The starting design was a 64-residue minibinder directed against an archaeal DUF4406 domain-containing protein.

Target sequence: MKSVFLAGSRKFFDDIEKSVLVLKNNNINVATAGKWDNTQEDSLESEKSALLRAFKEIDRSDIVYIYAVEGHIGKTVAMEIAYAYARKKELIALHEIEDFSAQALISKVIDISELVEYCK

Starting binder sequence: VPPLSKFSTLALLAFLAGVLLDDPDNPEAREALAAIEEEFERNRDDDDDDDRAIQAMIEIVKGV

Here is the predicted structure of the unmutated complex.
Amino acid sequence: MKSVFLAGSRKFFDDIEKSVLVLKNNNINVATAGKWDNTQEDSLESEKSALLRAFKEIDRSDIVYIYAVEGHIGKTVAMEIAYAYARKKELIALHEIEDFSAQALISKVIDISELVEYCK
Amino acid sequence: VPPLSKFSTLALLAFLAGVLLDDPDNPEAREALAAIEEEFERNRDDDDDDDRAIQAMIEIVKGV
Repeated sequence: MKSVFLAGSRKFFDDIEKSVLVLKNNNINVATAGKWDNTQEDSLESEKSALLRAFKEIDRSDIVYIYAVEGHIGKTVAMEIAYAYARKKELIALHEIEDFSAQALISKVIDISELVEYCK
Repeated sequence: VPPLSKFSTLALLAFLAGVLLDDPDNPEAREALAAIEEEFERNRDDDDDDDRAIQAMIEIVKGV
């Protein structure tokens, strides 16, 4: 059974949380980048800590799944894709990624229900 | 020839972090890191959100 790191923009937070529950209800280990809240200072140390946490969770996963509706990604997701690729993780996306360079690193484009079957 | 965008720089640094974790002495990765760091220091702005992210990534890559 394969484990998943679920990546995506904060604007998809509700859909990502629903997808986490779907994966967990099917006994699939799933992690996310963790929480960003308004009490965190925008500082070098907070930025570094958040990136290191995300990279650690990617290292612990078999698959990095990109939850990007219509393939729109920001800088954080782009960094997670690049790191995952260097770490030889399988990169799978909900939709084709708009950025052609990032899309070139994606091996499959499948939805959450298809991802559940793939992880079994 | 225009320099790498800050977006492309961040993605490259994240890639180098992953490479250097498995292959710390990779000469091409070390050379790329040095080139990025040199250009970044020339135009550094600690109040820019993207420059803060780039500095964070440089520190992560150097610490692997």

The binder laid its first and third helices against a largely helical surface. Helix 1 ran from F7, beside the target's K75 and A78, to D22, which formed a salt bridge with the target's R87. On helix 3, M57 and I60 covered a hydrophobic patch around the target's L51 and F55, while D50 and E59 paired with target lysines. All structures and binding effects described here were computed, and none was measured.

## Design 1: A14G and D50S

The binder's A14 rested against target M79, and its D50 formed a salt bridge with target K75. Substituting both yielded a binder predicted to grip far less firmly than the starting design. G14 only grazed the target's M79, A82 and Y83, and S50 scarcely reached K75. Losing a methyl group and a charge pair together probably left too little contact.

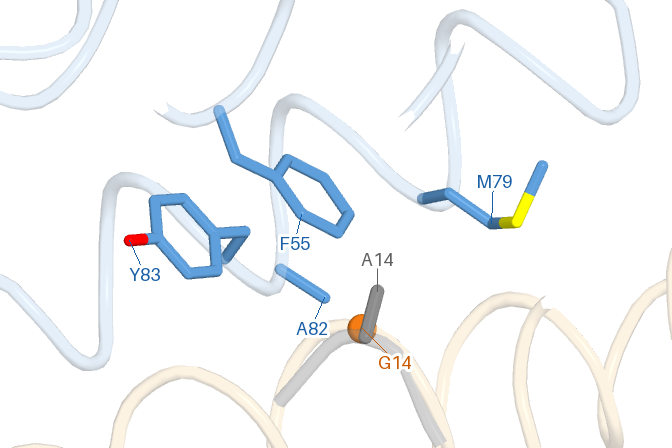
A14G beside target F55, M79, A82 and Y83, with the old side chain in gray, the new one in orange and target residues in blue. Throughout, dashed lines are the polar contacts of just the one model drawn; the text follows the consensus of the predictions, so the two can differ.

## Design 2: A17V and M57F

The binder's A17 touched target Y83, while its M57 lay among target L51, F55 and M79. Against the starting design, still the best so far, this variant lost heavily on predicted affinity. The complex could not be modelled reliably, so no contacts explained the loss. A rigid ring may have fitted poorly in place of flexible methionine, but the valine could also have been responsible.

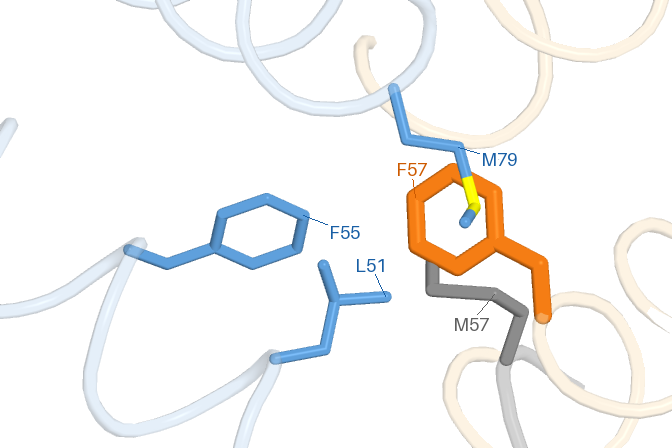
M57F with target L51, F55 and M79.

## Design 3: L10Y and M57W

These substitutions put aromatic rings in place of the binder's L10, which lay against target K75 and M79, and of M57 on the hydrophobic patch. The change was predicted to be strongly affinity-reducing relative to the starting design. Again no dependable binding arrangement emerged. Large rings on both sides of the target's M79 may have crowded the interface.

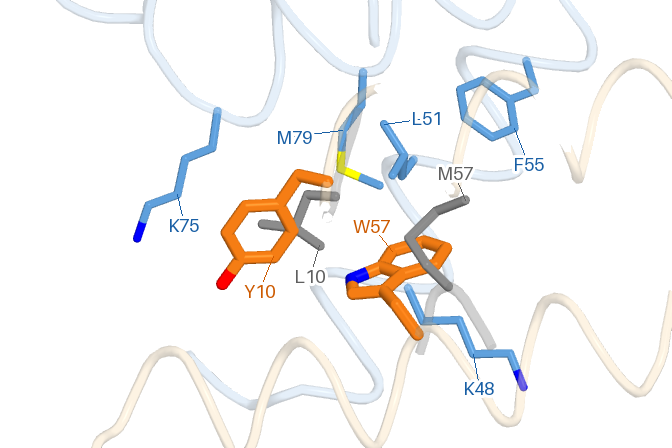
M57W and L10Y with target K48, L51, F55, K75 and M79.

## Design 4: A17L

Here the only substitution was at the binder's A17, next to target Y83. Versus the starting design, A17L was predicted to be the stronger binder, and it became the best design so far. Leucine kept the contact with Y83 and also reached target F55. The binder's L21 now met Y83 too, although its F15 lost contact with target A82. The longer side chain probably filled hydrophobic space that alanine had left open.

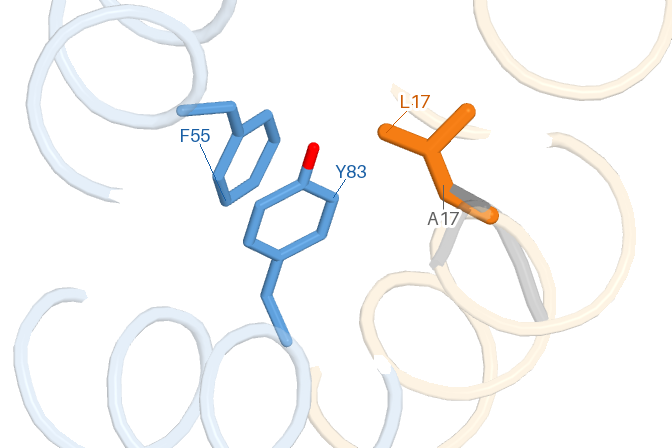
A17L with target F55 and Y83.

## Design 5: F7V and I60K

The binder's F7 nestled against target I73, G74, K75 and A78, and its I60 against target K48, L51 and L52. With both replaced, predicted engagement waned sharply from that of the best design so far. No trustworthy complex was obtained. Shrinking an aromatic anchor and placing a positive charge beside leucines and a lysine were both plausible causes.

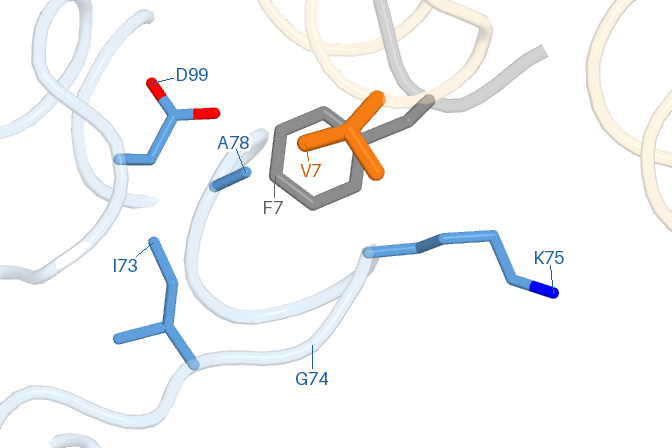
F7V with target I73, G74, K75, A78 and D99.

## Design 6: D49P and A53R

The binder's D49 sat near the like-charged target D42, and its A53 made only slight contact with target E47. These substitutions yielded a binder predicted to grip more firmly than the best design so far, and both were carried forward. R53 formed a salt bridge with E47, hydrogen-bonded to target T76 and lay against target M79. P49 had no lasting contact, while the binder's A14 now touched target F55. Arginine's reach and the removal of a repulsion could each have helped.

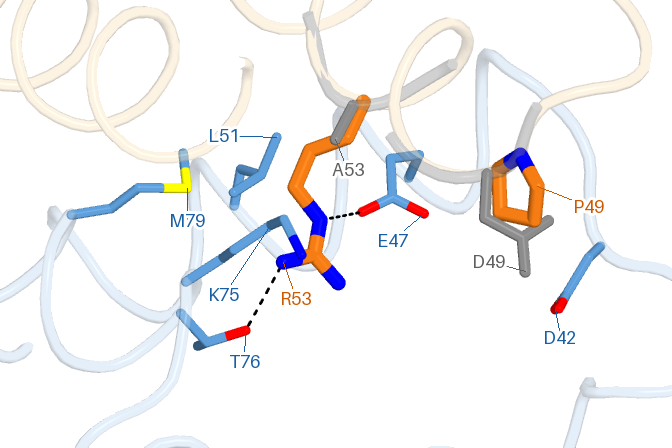
A53R and D49P with target D42, E47, L51, K75, T76 and M79.

## Design 7: R53V and A56E

This design replaced the binder's R53, with its links to target E47, T76 and M79, and its A56, which sat against target E47 and K48. The variant lost by a wide margin to the best design so far on predicted affinity. Both new residues touched target L44, and E56 formed a salt bridge with K48. That new charge pair apparently could not make up for the contacts lost with arginine.

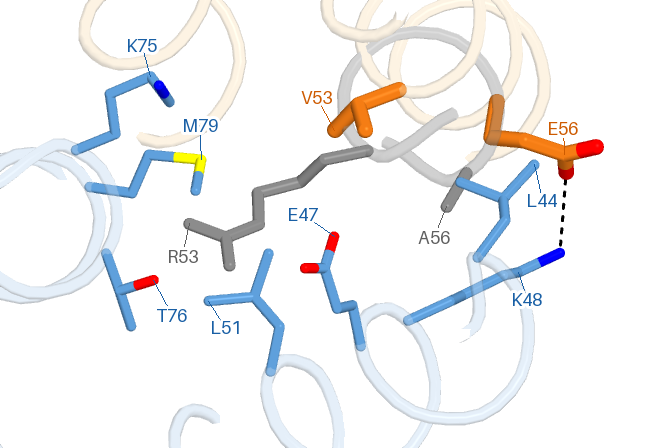
R53V and A56E with target L44, E47, K48, L51, K75, T76 and M79.

## Design 8: L10A and A56L

The binder's L10, against target K75 and M79, was shortened, and its A56, against target E47 and K48, was enlarged. Relative to the best design so far, this was a large affinity-reducing change in the model. A10 retained only M79. L56 added target L44, but the binder's R53 lost its hydrogen bond to target T76. Extra bulk at 56 may have displaced helix 3, or the shorter residue at 10 may have left a gap.

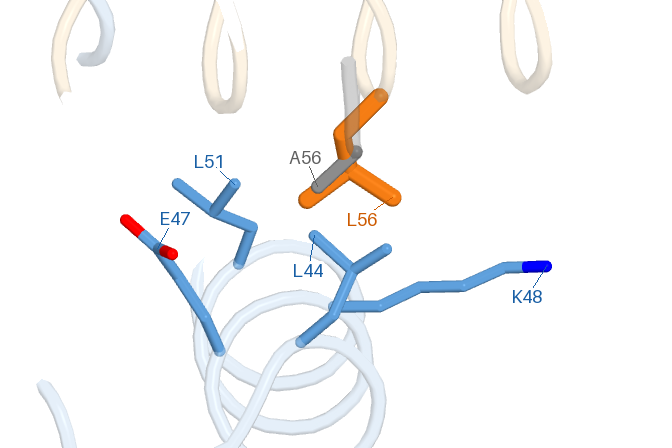
A56L with target L44, E47, K48 and L51.

## Design 9: M57L and I60V

The binder's M57 and I60 both touched target L51, with M57 also reaching target F55 and M79. Versus the best design so far, this variant was predicted to be much the weaker binder. L57 merely brushed M79, and V60 held target K48 and L52 but no longer L51. Although chemically conservative, the shorter side chains seemed to leave the hydrophobic patch uncovered.

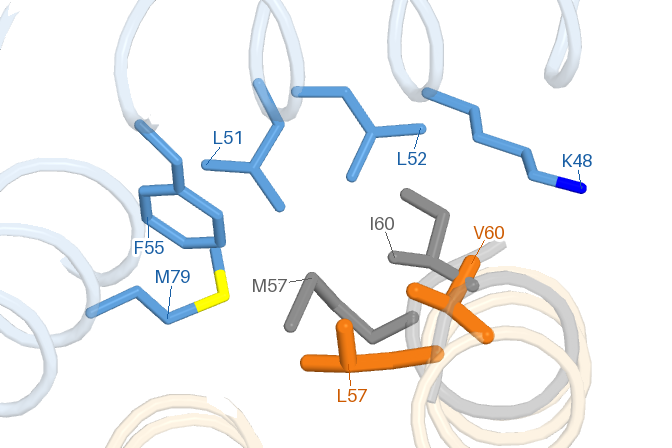
I60V and M57L with target K48, L51, L52, F55 and M79.

## Design 10: L17I and D50G

The binder's L17 spanned target F55 and Y83, and its D50 paired with target K75. After these substitutions, modelled engagement fell far below that of the best design so far. I17 touched only Y83, and G50 made no persistent contact. The binder's R53 lost target T76 and M79 and came close to the like-charged K75. Isoleucine's different branching and the missing side chain at 50 probably both mattered.

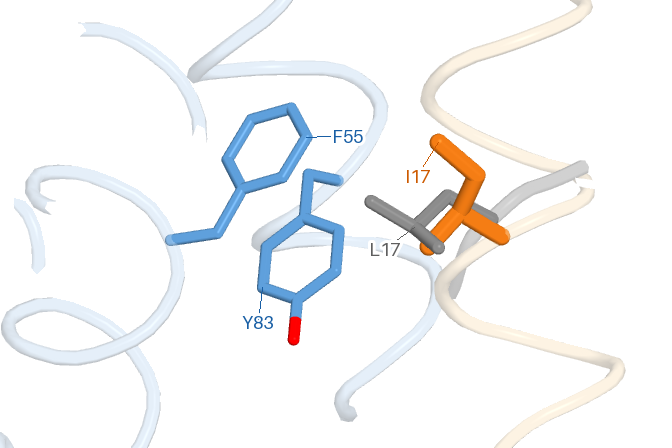
L17I with target F55 and Y83.

## Design 11: L17T

The binder's L17, between target F55 and Y83, was changed on its own. L17T yielded a binder expected to grip far less firmly than the best design so far. Threonine still touched both rings, so its partners alone did not explain the loss. Being smaller and more polar, it probably buried less hydrophobic surface. The binder's F7, A14 and A56 also lost contacts.

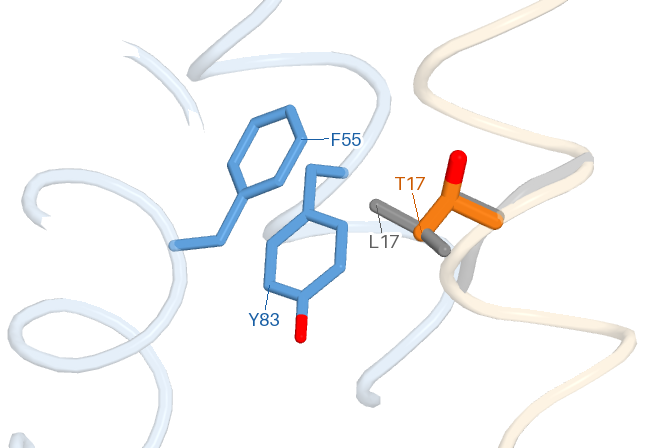
L17T with target F55 and Y83.

## Design 12: L10I and L17D

The binder's L10 bordered target K75 and M79, and its L17 bordered target F55 and Y83. Against the best design so far, the variant lost heavily on computed affinity. I10 kept leucine's partners, whereas D17 lost F55, and the binder's F7 slipped away from target I73 and G74. A carboxylate in an aromatic pocket was the likelier cause, since burying a charge strips away its water.

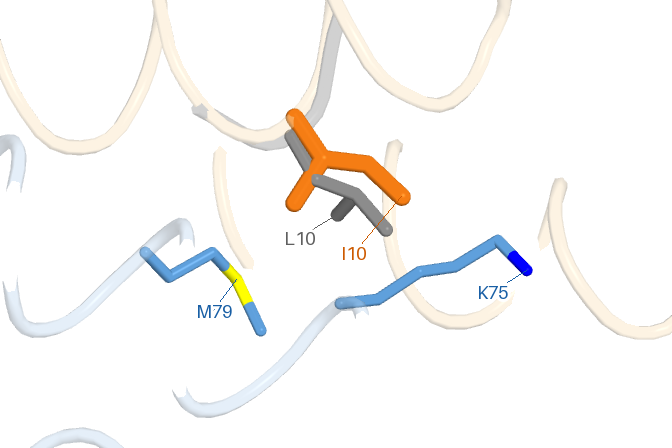
L10I with target K75 and M79.

## Design 13: L21D and D22Y

The binder's L21 lay against target Y83 and R87, and its D22 formed a salt bridge with R87. The change was predicted to reduce affinity greatly from that of the best design so far. D21 took over the salt bridge but lost Y83 and approached the target's negatively charged D59. Y22 rested against R87. Moving the charge thus seemed to cost a hydrophobic contact while adding a repulsion.

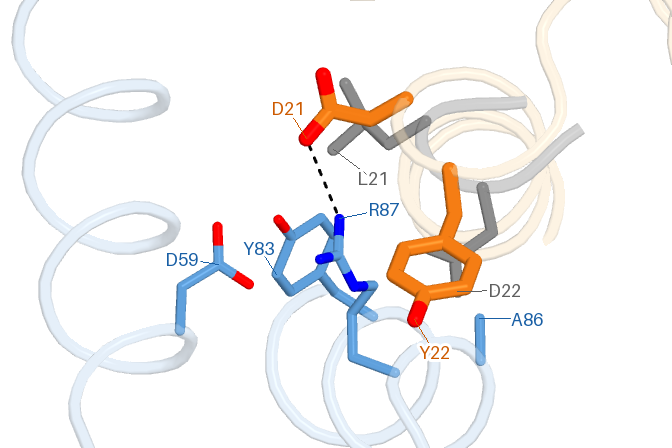
L21D and D22Y with target D59, Y83, A86 and R87.

## Design 14: V19K and Q55S

The binder's V19 only skimmed target A86, while its Q55 lay against target L44. Versus the best design so far, this variant was predicted to be the weaker binder. K19 remained marginal to the interface, and S55 hardly reached L44. The loss of that edge contact offered the simplest explanation, though an effect of the lysine could not be excluded.

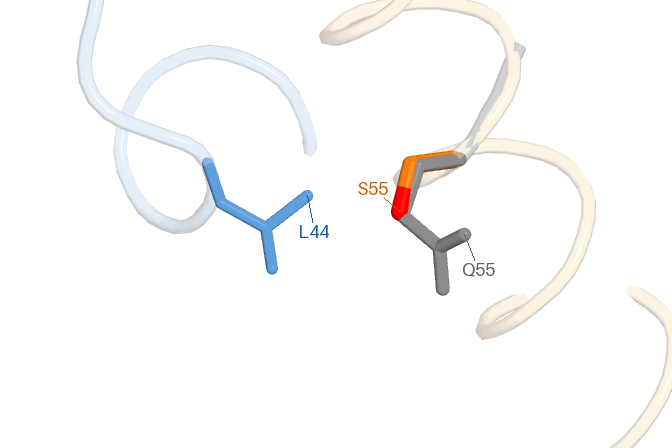
Q55S with target L44.

## Design 15: L10I and R53L

The binder's L10 touched target K75 and M79, and its R53 linked target E47, T76 and M79. With both substituted, predicted engagement waned relative to the best design so far. I10 again kept the same partners. L53 lay against target E47, L51 and M79 but could form neither the salt bridge nor the hydrogen bond. Hydrophobic contact apparently replaced only part of what arginine supplied.

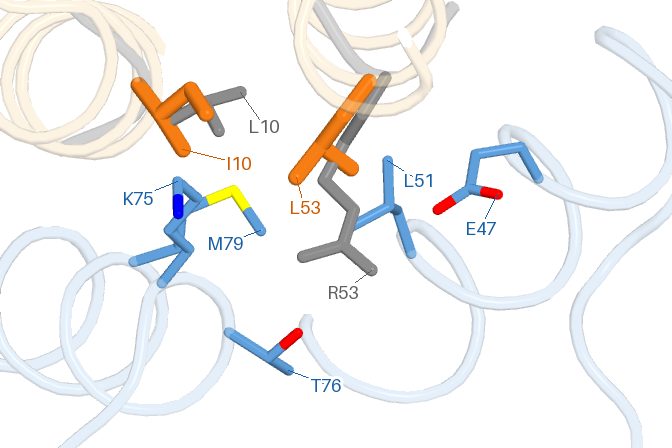
R53L and L10I with target E47, L51, K75, T76 and M79.

## Design 16: F7E and A14L

The binder's F7 occupied the site formed by target I73, G74, K75 and A78, and its A14 faced target F55 and M79. The substitutions yielded a binder predicted to grip far less firmly than the best design so far. Its placement on the target was too uncertain to interpret. Glutamate may have been a poor replacement for the ring, or leucine too bulky for position 14.

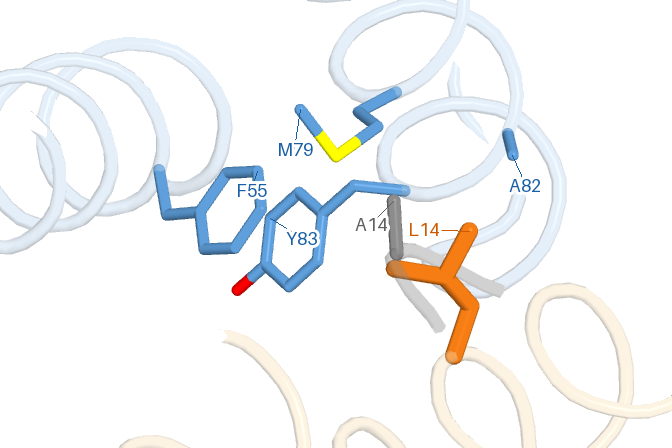
A14L with target F55, M79, A82 and Y83.

## Design 17: A14G and D50W

The binder's A14 touched target F55 and M79, and its D50 lay against target K75 in a salt bridge. This variant won on predicted affinity and became the best design so far. G14 made only faint contacts, while W50 lay against K75. The binder's K6 gained contact with K75, its F7 with target D99 and its F15 with target A82, although its R53 lost target M79.

A14G had also appeared in design 1, with serine at 50. The contrast suggested that a broad ring over the lysine's hydrocarbon stem could replace the salt bridge. The two designs differed at positions 17, 49 and 53 as well, however, so tryptophan could not be given sole credit.

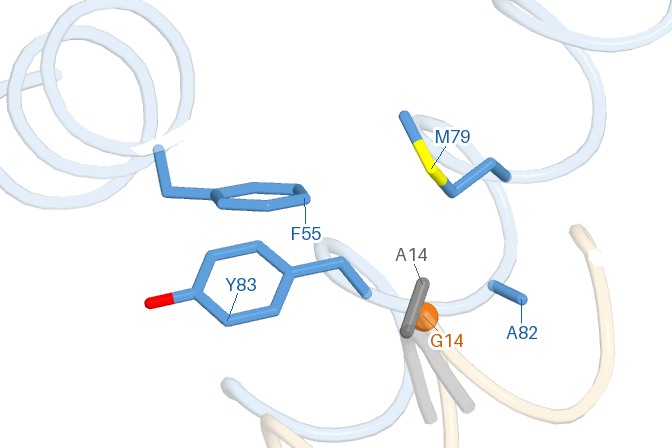
A14G with target F55, M79, A82 and Y83.

## Design 18: D22K

This substitution reversed the charge of the binder's D22, the salt-bridge partner of target R87. It was predicted to be strongly affinity-reducing relative to the best design so far. K22 made almost no contact with R87. With nothing else changed, the likely cause was the exchange of an attractive charge pair for a repulsive one.

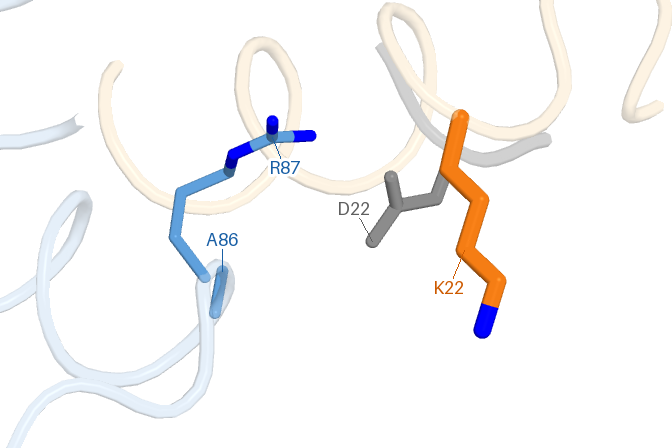
D22K with target A86 and R87.

## Design 19: L10E and L21I

The binder's L10 contacted target K75 and M79, and its L21 contacted target Y83 and R87. Versus the best design so far, the variant was predicted to be the weaker binder. Both new residues kept those partners, but E10 formed no salt bridge with K75. The binder's K6 and F7 lost contacts as its V1 and P2 gained some, suggesting an unfavorable shift at the start of helix 1.

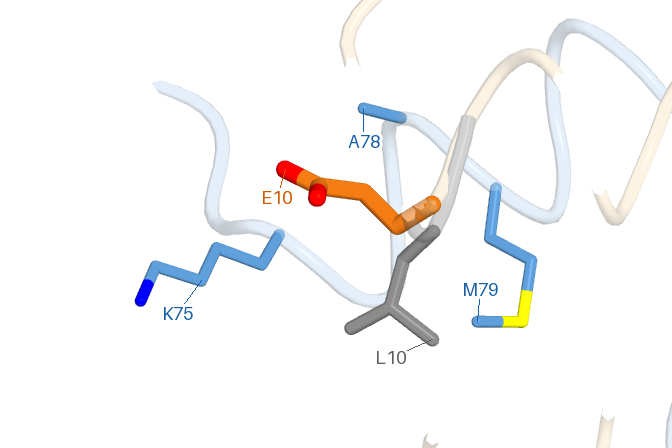
L10E with target K75, A78 and M79.

## The final design

Design 17 was the best overall, carrying A14G, A17L, D49P, D50W and A53R. It was predicted to bind far more strongly than the starting design, through a confidently modelled interface.

Final binder sequence: VPPLSKFSTLALLGFLLGVLLDDPDNPEAREALAAIEEEFERNRDDDDPWDRRIQAMIEIVKGV

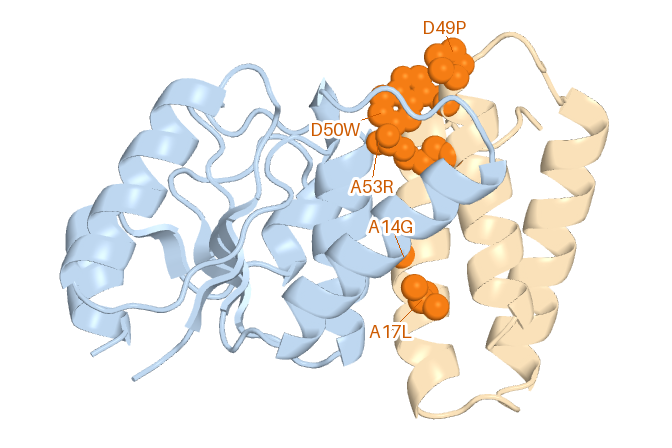
The whole final complex, with the target in pale blue, the binder in pale orange and side chains that differ from the start as orange spheres.

The predictions favored a closely fitted hydrophobic center. Leucine at binder position 17 bridged target F55 and Y83, while the binder's M57 and I60 covered target L51 and its neighbors. The best design also kept F7 beside target G74 and A78, L10 against target M79, F15 against target Y85 and A86, and L21 against target Y83. Positions 14 and 56 remained small. Most of these residues were only ever changed in pairs, so their individual importance was less certain than that of L17.

Around this center, the predictions favored an acidic residue at binder position 22 for target R87 and arginine at 53 for target E47 and T76. They also favored tryptophan at 50 against target K75, in combination with G14, and proline instead of aspartate at 49, in combination with R53. They argued against polar or beta-branched residues at 17, aromatic rings at 57, shortened side chains over the hydrophobic patch, and a positive charge facing the target's R87.